# Substitutions in a nanobody modelled against a bacterial acyl carrier protein

Starting nanobody: QVQLQESGGGLVQAGGSLRLSCKASGIIFSLYDMTWYRQAPGKERELVALIQPDGKALTVDSVKGRFTISRDNVQNTVYLEMNNLKPEDTAVYYCNAVDRRERLDYWGQGTQVTVSS

Target, a bacterial acyl carrier protein: MDVLETVKEIIAEELMLDEDEVTAEATFDDLGADSLDIVEIVMAFEDEFDVEIPDEDAEEIQTVQDAVDYINDLL

Predicted starting complex, target first:
């Protein structure tokens, strides 16, 4: 499983973007996500990776790379 | 015309339970994410729970295990079952319907929940 590729696919699907628009350095704000979009994205991560992400941890995830790093630390 | 009508609020003693309902009309309900927010006096409105069209749900950590969100796509109604209520849960509770594809949302007028110690 390529965590970066999977994270990008999820974010692109949830935000209705092309995957090439989702770069590792982008913030969710850069990608046009509002606070509810971020909640939906985190729900999708939990489903895909079979993990739980506490609210306080989710608040620290600001870039695509942050999400990848967080998930890699859990796996 | 879109309408979201909340009901089921009221006064309850700490440890008690309430079930909120929000009936939607004027939308294709089965396509919308449905959420509950709450706003206590002097505080910002905050998310409480969300449920997707397929029934996948989230509750925020502060109410996890105590609150349950559900939806009935036939009756166009979303519910918030609130158990083991605490005075901190006192707020106006709002129903919100979100069309993420069109980036549109609609709000109800709110229902008061008051939890006495």
């Amino acid at each position: 499983m390529d965590v970066l590729e999977t994270v990008k696919e999820i974010i692109a699907e949830e935000l209705m973007l092309d995957e090439d628009e989702v770069t590792a350095e982008a913030t969710f704000d850069d990608l046009g996500a509002d606070s509810l979009d971020i909640v939906e994205i985190v729900m999708a991560f939990e489903d895909e990776f079979d993990v739980e992400i506490p609210d306080e941890d989710a608040e620290e995830i600001q870039t695509v790379q942050d999400a990848v790093d967080y998930i890699n630390d859990l796996l | 015309q879109v309408q979201l009508q909340e009901s089921g609020g009221g006064l309850v003693q700490a440890g008690g339970s309430l079930r909120l309902s929000c009936k939607a009309s004027g939308i294709i309900f089965s396509l919308y994410d449905m959420t509950w927010y709450r706003q206590a006096p002097g505080k910002e409105r905050e998310l409480v729970a969300l449920i997707q069209p397929d029934g996948k749900a989230l509750t925020v950590d502060s109410v996890k295990g105590r609150f349950t969100i559900s939806r009935d796509n036939v009756q166009n109604t979303v519910y918030l079952e609130m158990n083991n209520l605490k005075p901190e849960d006192t707020a106006v509770y709002y129903c919100n319907a979100v069309d993420r594809r069109e980036r549109l949302d609609y709000w109800g007028q709110g229902t008061q929940v008051t939890v006495s110690s």

Every structure described here, and every gain, loss or neutral effect, was a computational estimate rather than a measurement. Residues are numbered sequentially along each chain, not by an antibody scheme.

The starting design lay against an acidic, largely helical surface. Binder L47 (framework), L50, Q52 and L58 (CDR2) and V98 (CDR3) covered a hydrophobic patch formed by target L36, V39 and M43. Around it, binder K56 formed a salt bridge with target D47, R100 with target E14 and D37, and R103 with target D37. Binder D33 and D61 sat near the like charges of target E40 and D55, respectively.

Step 1. Changing L to W at position 58 (CDR2) and R to H at position 103 (CDR3) seemed to help predicted binding. W58 kept the leucine's packing on target V39 and M43 and added a hydrogen bond to target D55, as an indole's broad face and NH group allow. H103 gave up the salt bridge with target D37 and rested on target M16. Neither substitution could be credited alone, and both were carried forward.

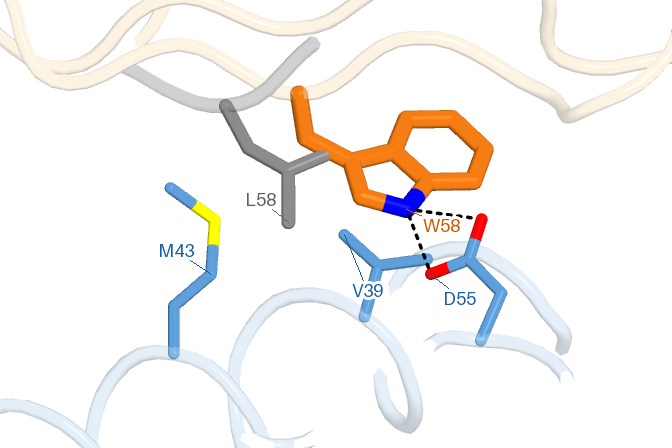
L to W at position 58, with the old side chain in gray, the new one in orange and target V39, M43 and D55 in blue. Only one of the repeated predictions is pictured each time, with dashes for its possible hydrogen bonds; some don't hold up in repeat predictions, and the text doesn't count them.

Step 2. With V to A at position 98 and R to Y at position 100, both in CDR3, the complex was predicted to be less stable than with the best design so far. The shorter A98 lost contact with target L36. Y100 still lay against target E40 but, being uncharged, could not keep the salt bridge with target E14. Either loss may have mattered, and the pair was dropped.

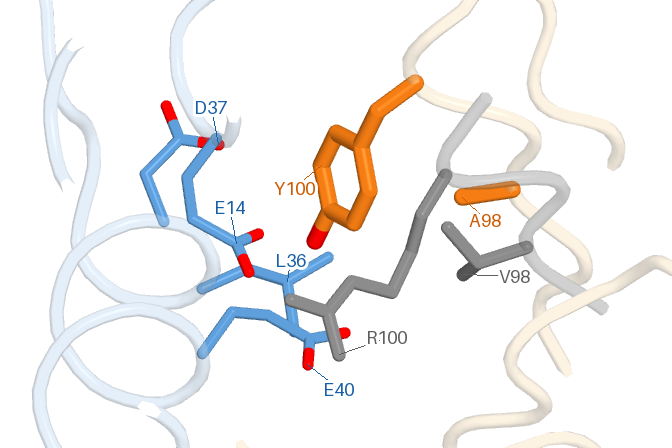
V to A at position 98 and R to Y at position 100, with target E14, L36, D37 and E40.

Step 3. The variant with W to R at position 58 lost predicted affinity. R58 still covered target V39 and M43, formed salt bridges with target E46 and D55, and hydrogen-bonded to the backbone of target I53. These added contacts did not explain the decline, though a flexible, charged side chain may have suited the hydrophobic patch less well than a ring. W58 stayed.

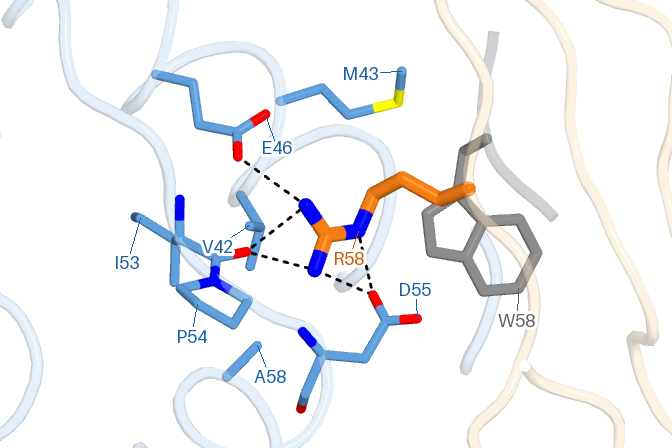
W to R at position 58, with target M43, E46, I53 and D55 among the residues drawn.

Step 4. Combining D to G at position 33 (CDR1) with L to W at position 50 (CDR2) appeared to hurt predicted binding severely, and no reliable binding arrangement emerged. D33 had been near target E40, and L50 had pressed against target E40 and M43. Tryptophan may have been too bulky for that space, but the two effects were not separated. Neither substitution was kept.

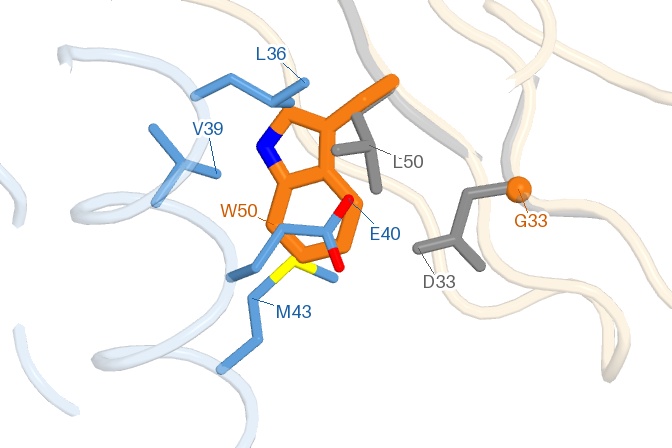
D to G at position 33 and L to W at position 50, laid onto the earlier design's pose, with target L36, V39, E40 and M43.

Step 5. Given L to R at position 50 alone, the modelled complex was far less stable, and the binder could not be placed with confidence. Although the leucine had touched acidic target E40, it had also contacted target M43, and a long, charged side chain probably fitted poorly beside the hydrophobic patch. L50 remained.

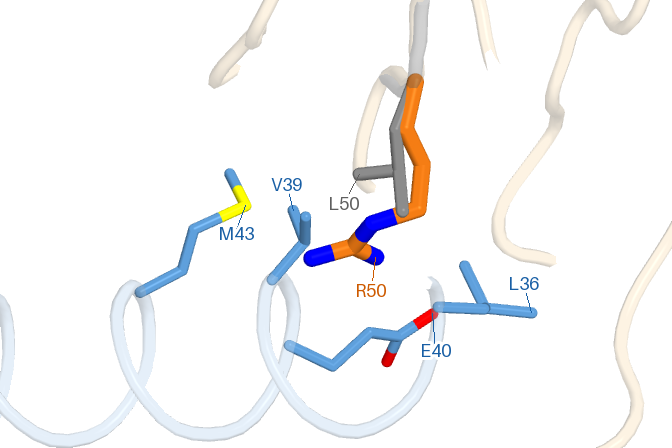
L to R at position 50, laid onto the earlier design's pose, with target L36, V39, E40 and M43.

Step 6. The variant carrying D to W at position 33 and K to R at position 56 (CDR2) lost much predicted affinity and was discarded. W33 replaced a like-charge approach to target E40 with packing. R56 kept the salt bridge to target D47 but not the one that K56 also made to target E46. Binder L50 and Q52 both came away from target M43, suggesting that one or both larger side chains disturbed the central fit.

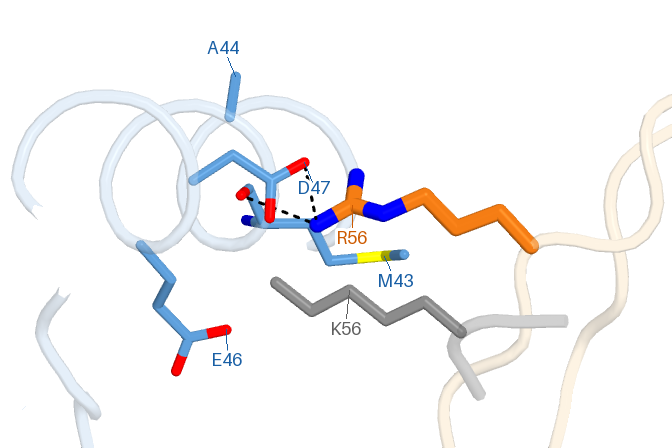
K to R at position 56, with target M43, A44, E46 and D47.

Step 7. Introducing V to Y at position 98 and R to Y at position 100 seemed to weaken predicted binding. Y98 made no lasting contact in place of the valine's packing on target L36. Y100 only grazed target E13 and M16, giving up the arginine's contacts with target E14 and E40. As in step 2, a hydrophobic contact and a charge pair disappeared together, and the variant was set aside.

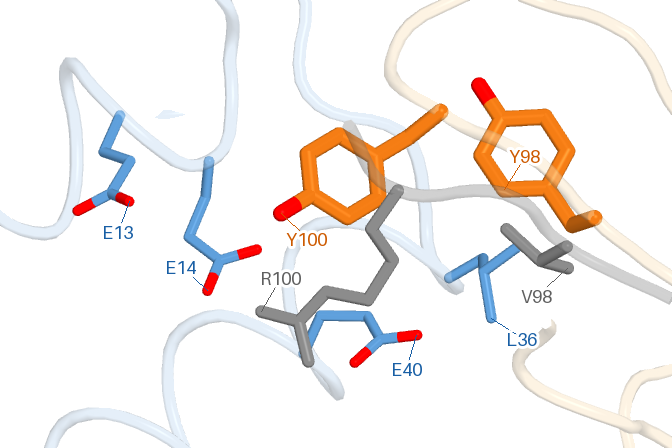
V to Y at position 98 and R to Y at position 100, with target E13, E14, L36 and E40.

Step 8. With W to Y at position 58, the complex was expected to be less stable. Y58 reproduced the packing on target V39 and M43 and the hydrogen bond to target D55, so its own contacts offered little explanation. The smaller ring may have covered the patch less fully, and a salt bridge between binder K64 and target D55 was lost. W58 was retained.

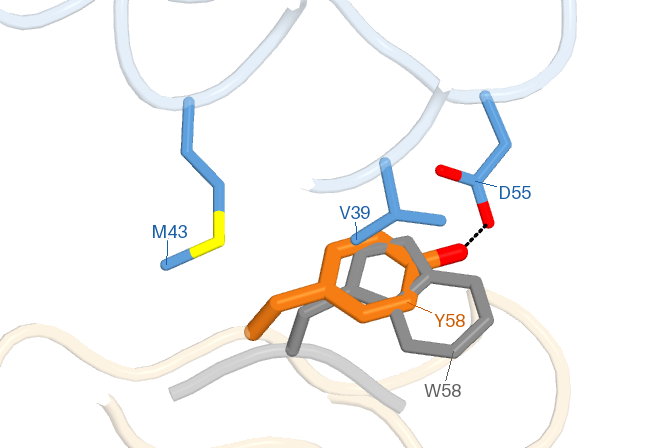
W to Y at position 58, with target V39, M43 and D55.

Step 9. The variant with N in place of L at position 50 suffered a large loss of predicted affinity and had no dependable pose. Asparagine is close to leucine in size, so bulk was an unlikely cause. The result suggested that this site, next to target E40 and M43, needed a nonpolar side chain. The substitution was rejected.

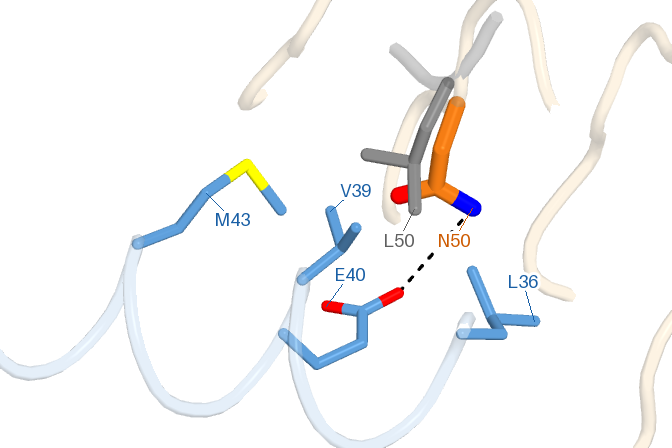
L to N at position 50, with target L36, V39, E40 and M43.

Step 10. Changing V to D at position 98 and H to L at position 103 appeared to hurt predicted binding. L103 lay on target M16 much as the histidine had, whereas D98 scarcely reached target L36. Trading a hydrophobic contact for a negative charge near an acidic target was the likelier cause, though it was not tested alone. Both were dropped.

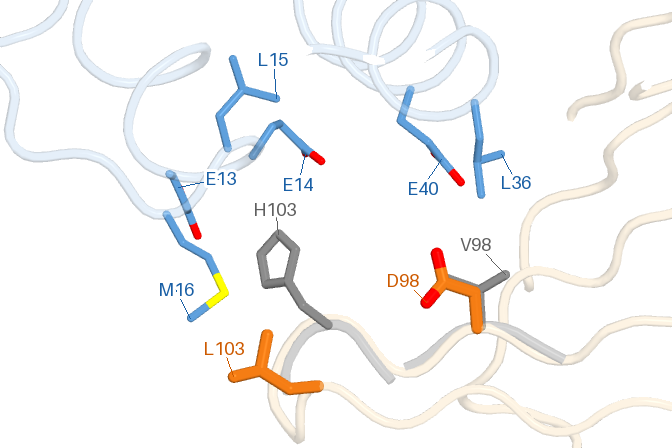
V to D at position 98 and H to L at position 103, with target E14, M16, L36 and E40 among the residues drawn.

Step 11. Once the binder acquired L to V at position 50, the complex was predicted to be more stable. V50 packed on target L36 rather than E40 and M43, and binder T35 also reached that leucine, while binder K56 lost a hydrogen bond to the backbone of target M43. A compact, nonpolar side chain apparently suited this site, consistent with the results for W, R and N. This became the best design so far.

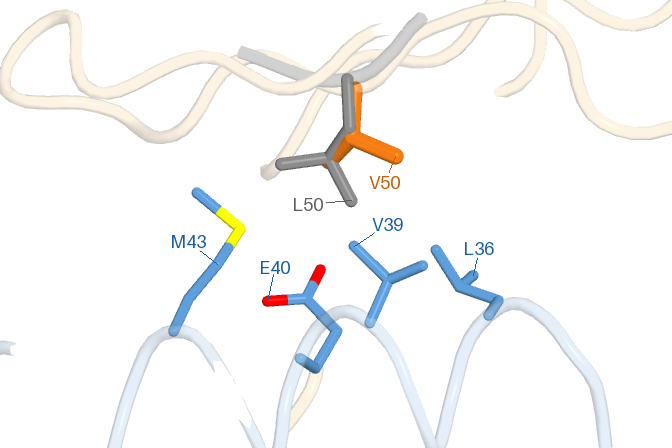
L to V at position 50, with target L36, V39, E40 and M43.

Step 12. The variant with D to G at position 33 and T to I at position 59 (CDR2) gained predicted affinity, and both were carried forward. G33 made no steady contact but removed a negative charge near target E40. I59, like the threonine, only brushed target D55. Relief of repulsion was a plausible but unisolated cause, and the gain came even though binder T35 and V98 left target L36 and binder Q52 lost its hydrogen bond to target E40. Glycine's presence here also pointed to W50 as the likelier problem in step 4.

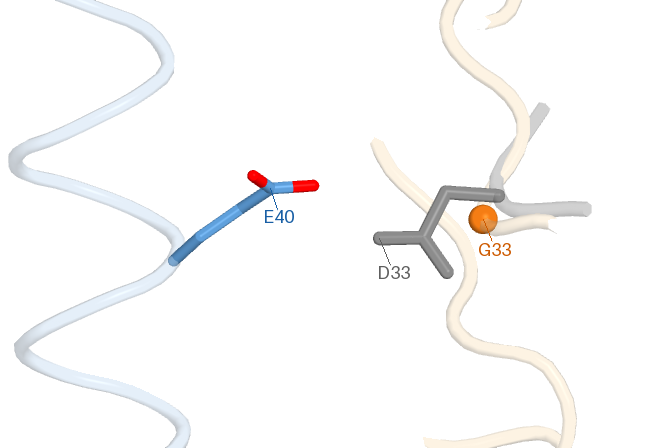
D to G at position 33, with target E40.

Step 13. Changing R to Y at position 101 (CDR3) seemed to matter little for predicted binding. The arginine had been in marginal contact with target M16, and the tyrosine packed against it. Extra contact with this loop residue evidently brought no net benefit, so R101 stayed.

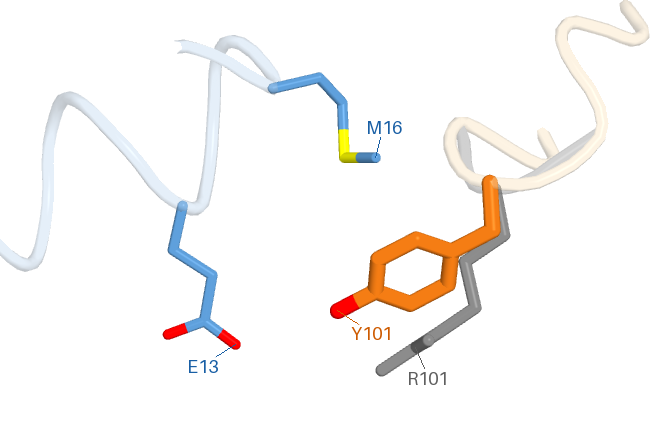
R to Y at position 101, with target E13 and M16.

Step 14. With W to E at position 58 and D to N at position 99 (CDR3), the predicted complex was much less stable, and its arrangement was uncertain. D99 had made no regular contact, whereas W58 had lain across target V39, M43 and D55. Replacing that ring with a negative charge near target D55 probably accounted for more of the loss, although the two were tested together. Neither was adopted.

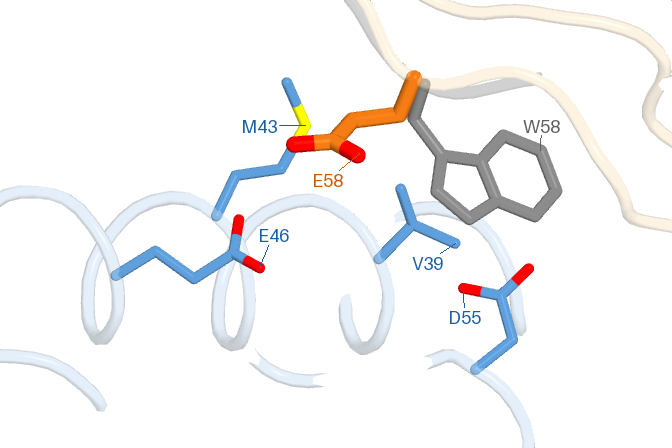
W to E at position 58, laid onto the earlier design's pose, with target V39, M43, E46 and D55.

Step 15. The variant with R to S at position 100 showed a large drop in predicted affinity. In the best design so far, R100 formed salt bridges with target D37 and E40, hydrogen-bonded to the backbone of target E14 and packed on target M16. S100 retained only a faint contact with that methionine. This single substitution supported a need for reach and positive charge, in line with both tyrosine variants, and R100 was kept.

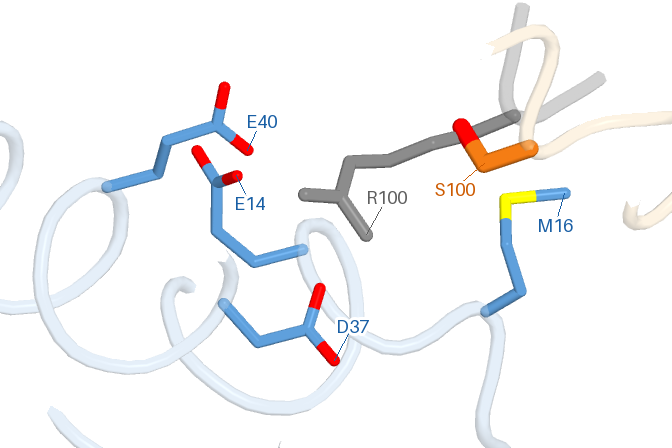
R to S at position 100, with target E14, M16, D37 and E40.

Step 16. Pairing Q to M at position 52 with K to L at position 56, both in CDR2, appeared to hurt predicted binding greatly. M52 kept the contact with target M43 and added one with target E40. L56 touched only target D47, losing the lysine's packing on target M43 and E46 and its salt bridge with the latter. Removing a positive charge beside two acids may have been costly, but its share was unknown. The pair was discarded.

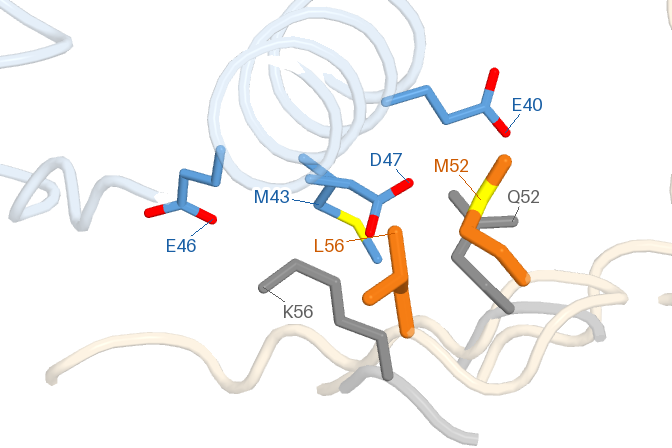
Q to M at position 52 and K to L at position 56, with target E40, M43, E46 and D47.

Step 17. Given Q to Y at position 52, the complex was computed to be far less stable. Y52 still lay on target M43 and gained packing and a hydrogen bond with target E40, but binder K56 lost its packing and salt bridge with target E46. The larger ring may have made its own contacts at its neighbour's expense. Q52 remained.

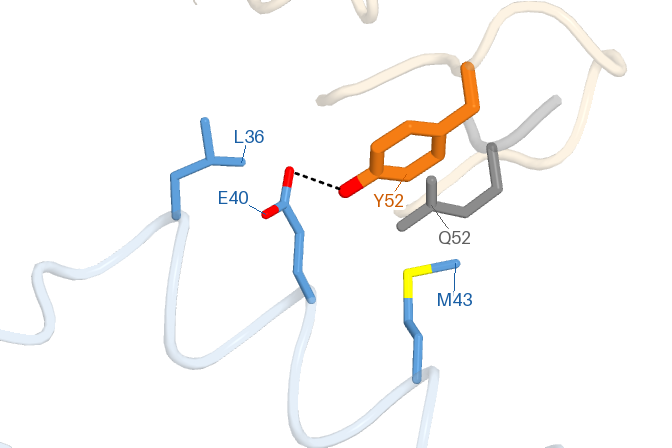
Q to Y at position 52, with target L36, E40 and M43.

Step 18. The variant with W to Q at position 58 lost much of its predicted affinity, and no convincing pose was found. Glutamine could in principle donate a hydrogen bond to target D55, but it lacked the broad surface that had covered target V39 and M43. Since it is neutral, negative charge was probably not the only difficulty in step 14. W58 was kept.

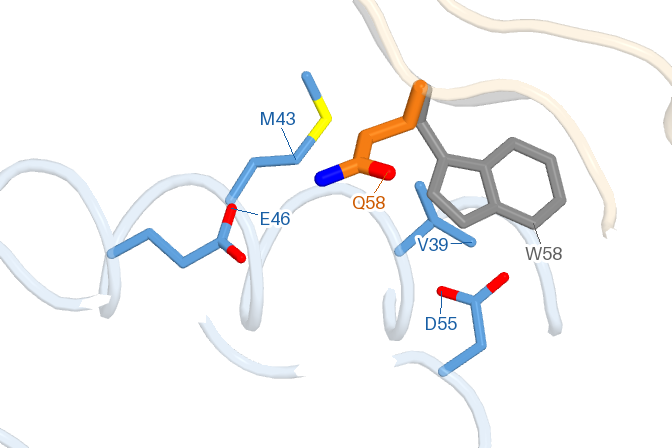
W to Q at position 58, laid onto the earlier design's pose, with target V39, M43, E46 and D55.

The best design overall came from step 12 and differed from the start by G33, V50, W58, I59 and H103. Its predicted binding was far better than the starting design's, although its interface was modelled with only moderate confidence.

Final nanobody: QVQLQESGGGLVQAGGSLRLSCKASGIIFSLYGMTWYRQAPGKERELVAVIQPDGKAWIVDSVKGRFTISRDNVQNTVYLEMNNLKPEDTAVYYCNAVDRREHLDYWGQGTQVTVSS

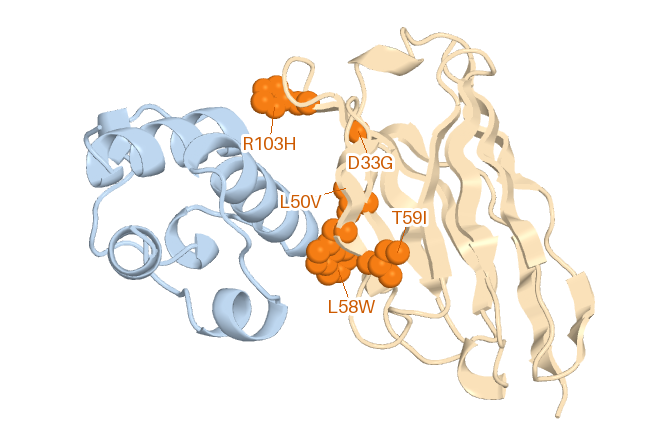
The whole final complex, with the target in pale blue, the binder in pale orange and the side chains that differ from the start as orange spheres.

Taken together, the predictions favored nonpolar cover over target L36, V39 and M43, supplied by binder L47, a compact valine at position 50 and a tryptophan at position 58 that also hydrogen-bonded to target D55. Binder Q52 added packing on target M43. Around this core, they favored positive side chains facing the target's acids: binder R100 at target D37 and E40, binder K56 at target E46 and, untested by substitution, binder K64 at target D55. Glycine at position 33, replacing an acid near target E40, was favored only as part of a pair.

The predictions disfavored bulky, polar or charged side chains at position 50, every tested replacement for the tryptophan at position 58, tyrosine at position 52 and loss of the arginine at position 100. Variants that replaced K56 or V98 also fared worse, though always alongside another substitution. Added hydrogen bonds or salt bridges did not by themselves raise predicted affinity, and they appeared useful only when the hydrophobic cover and the existing charge pairs stayed intact.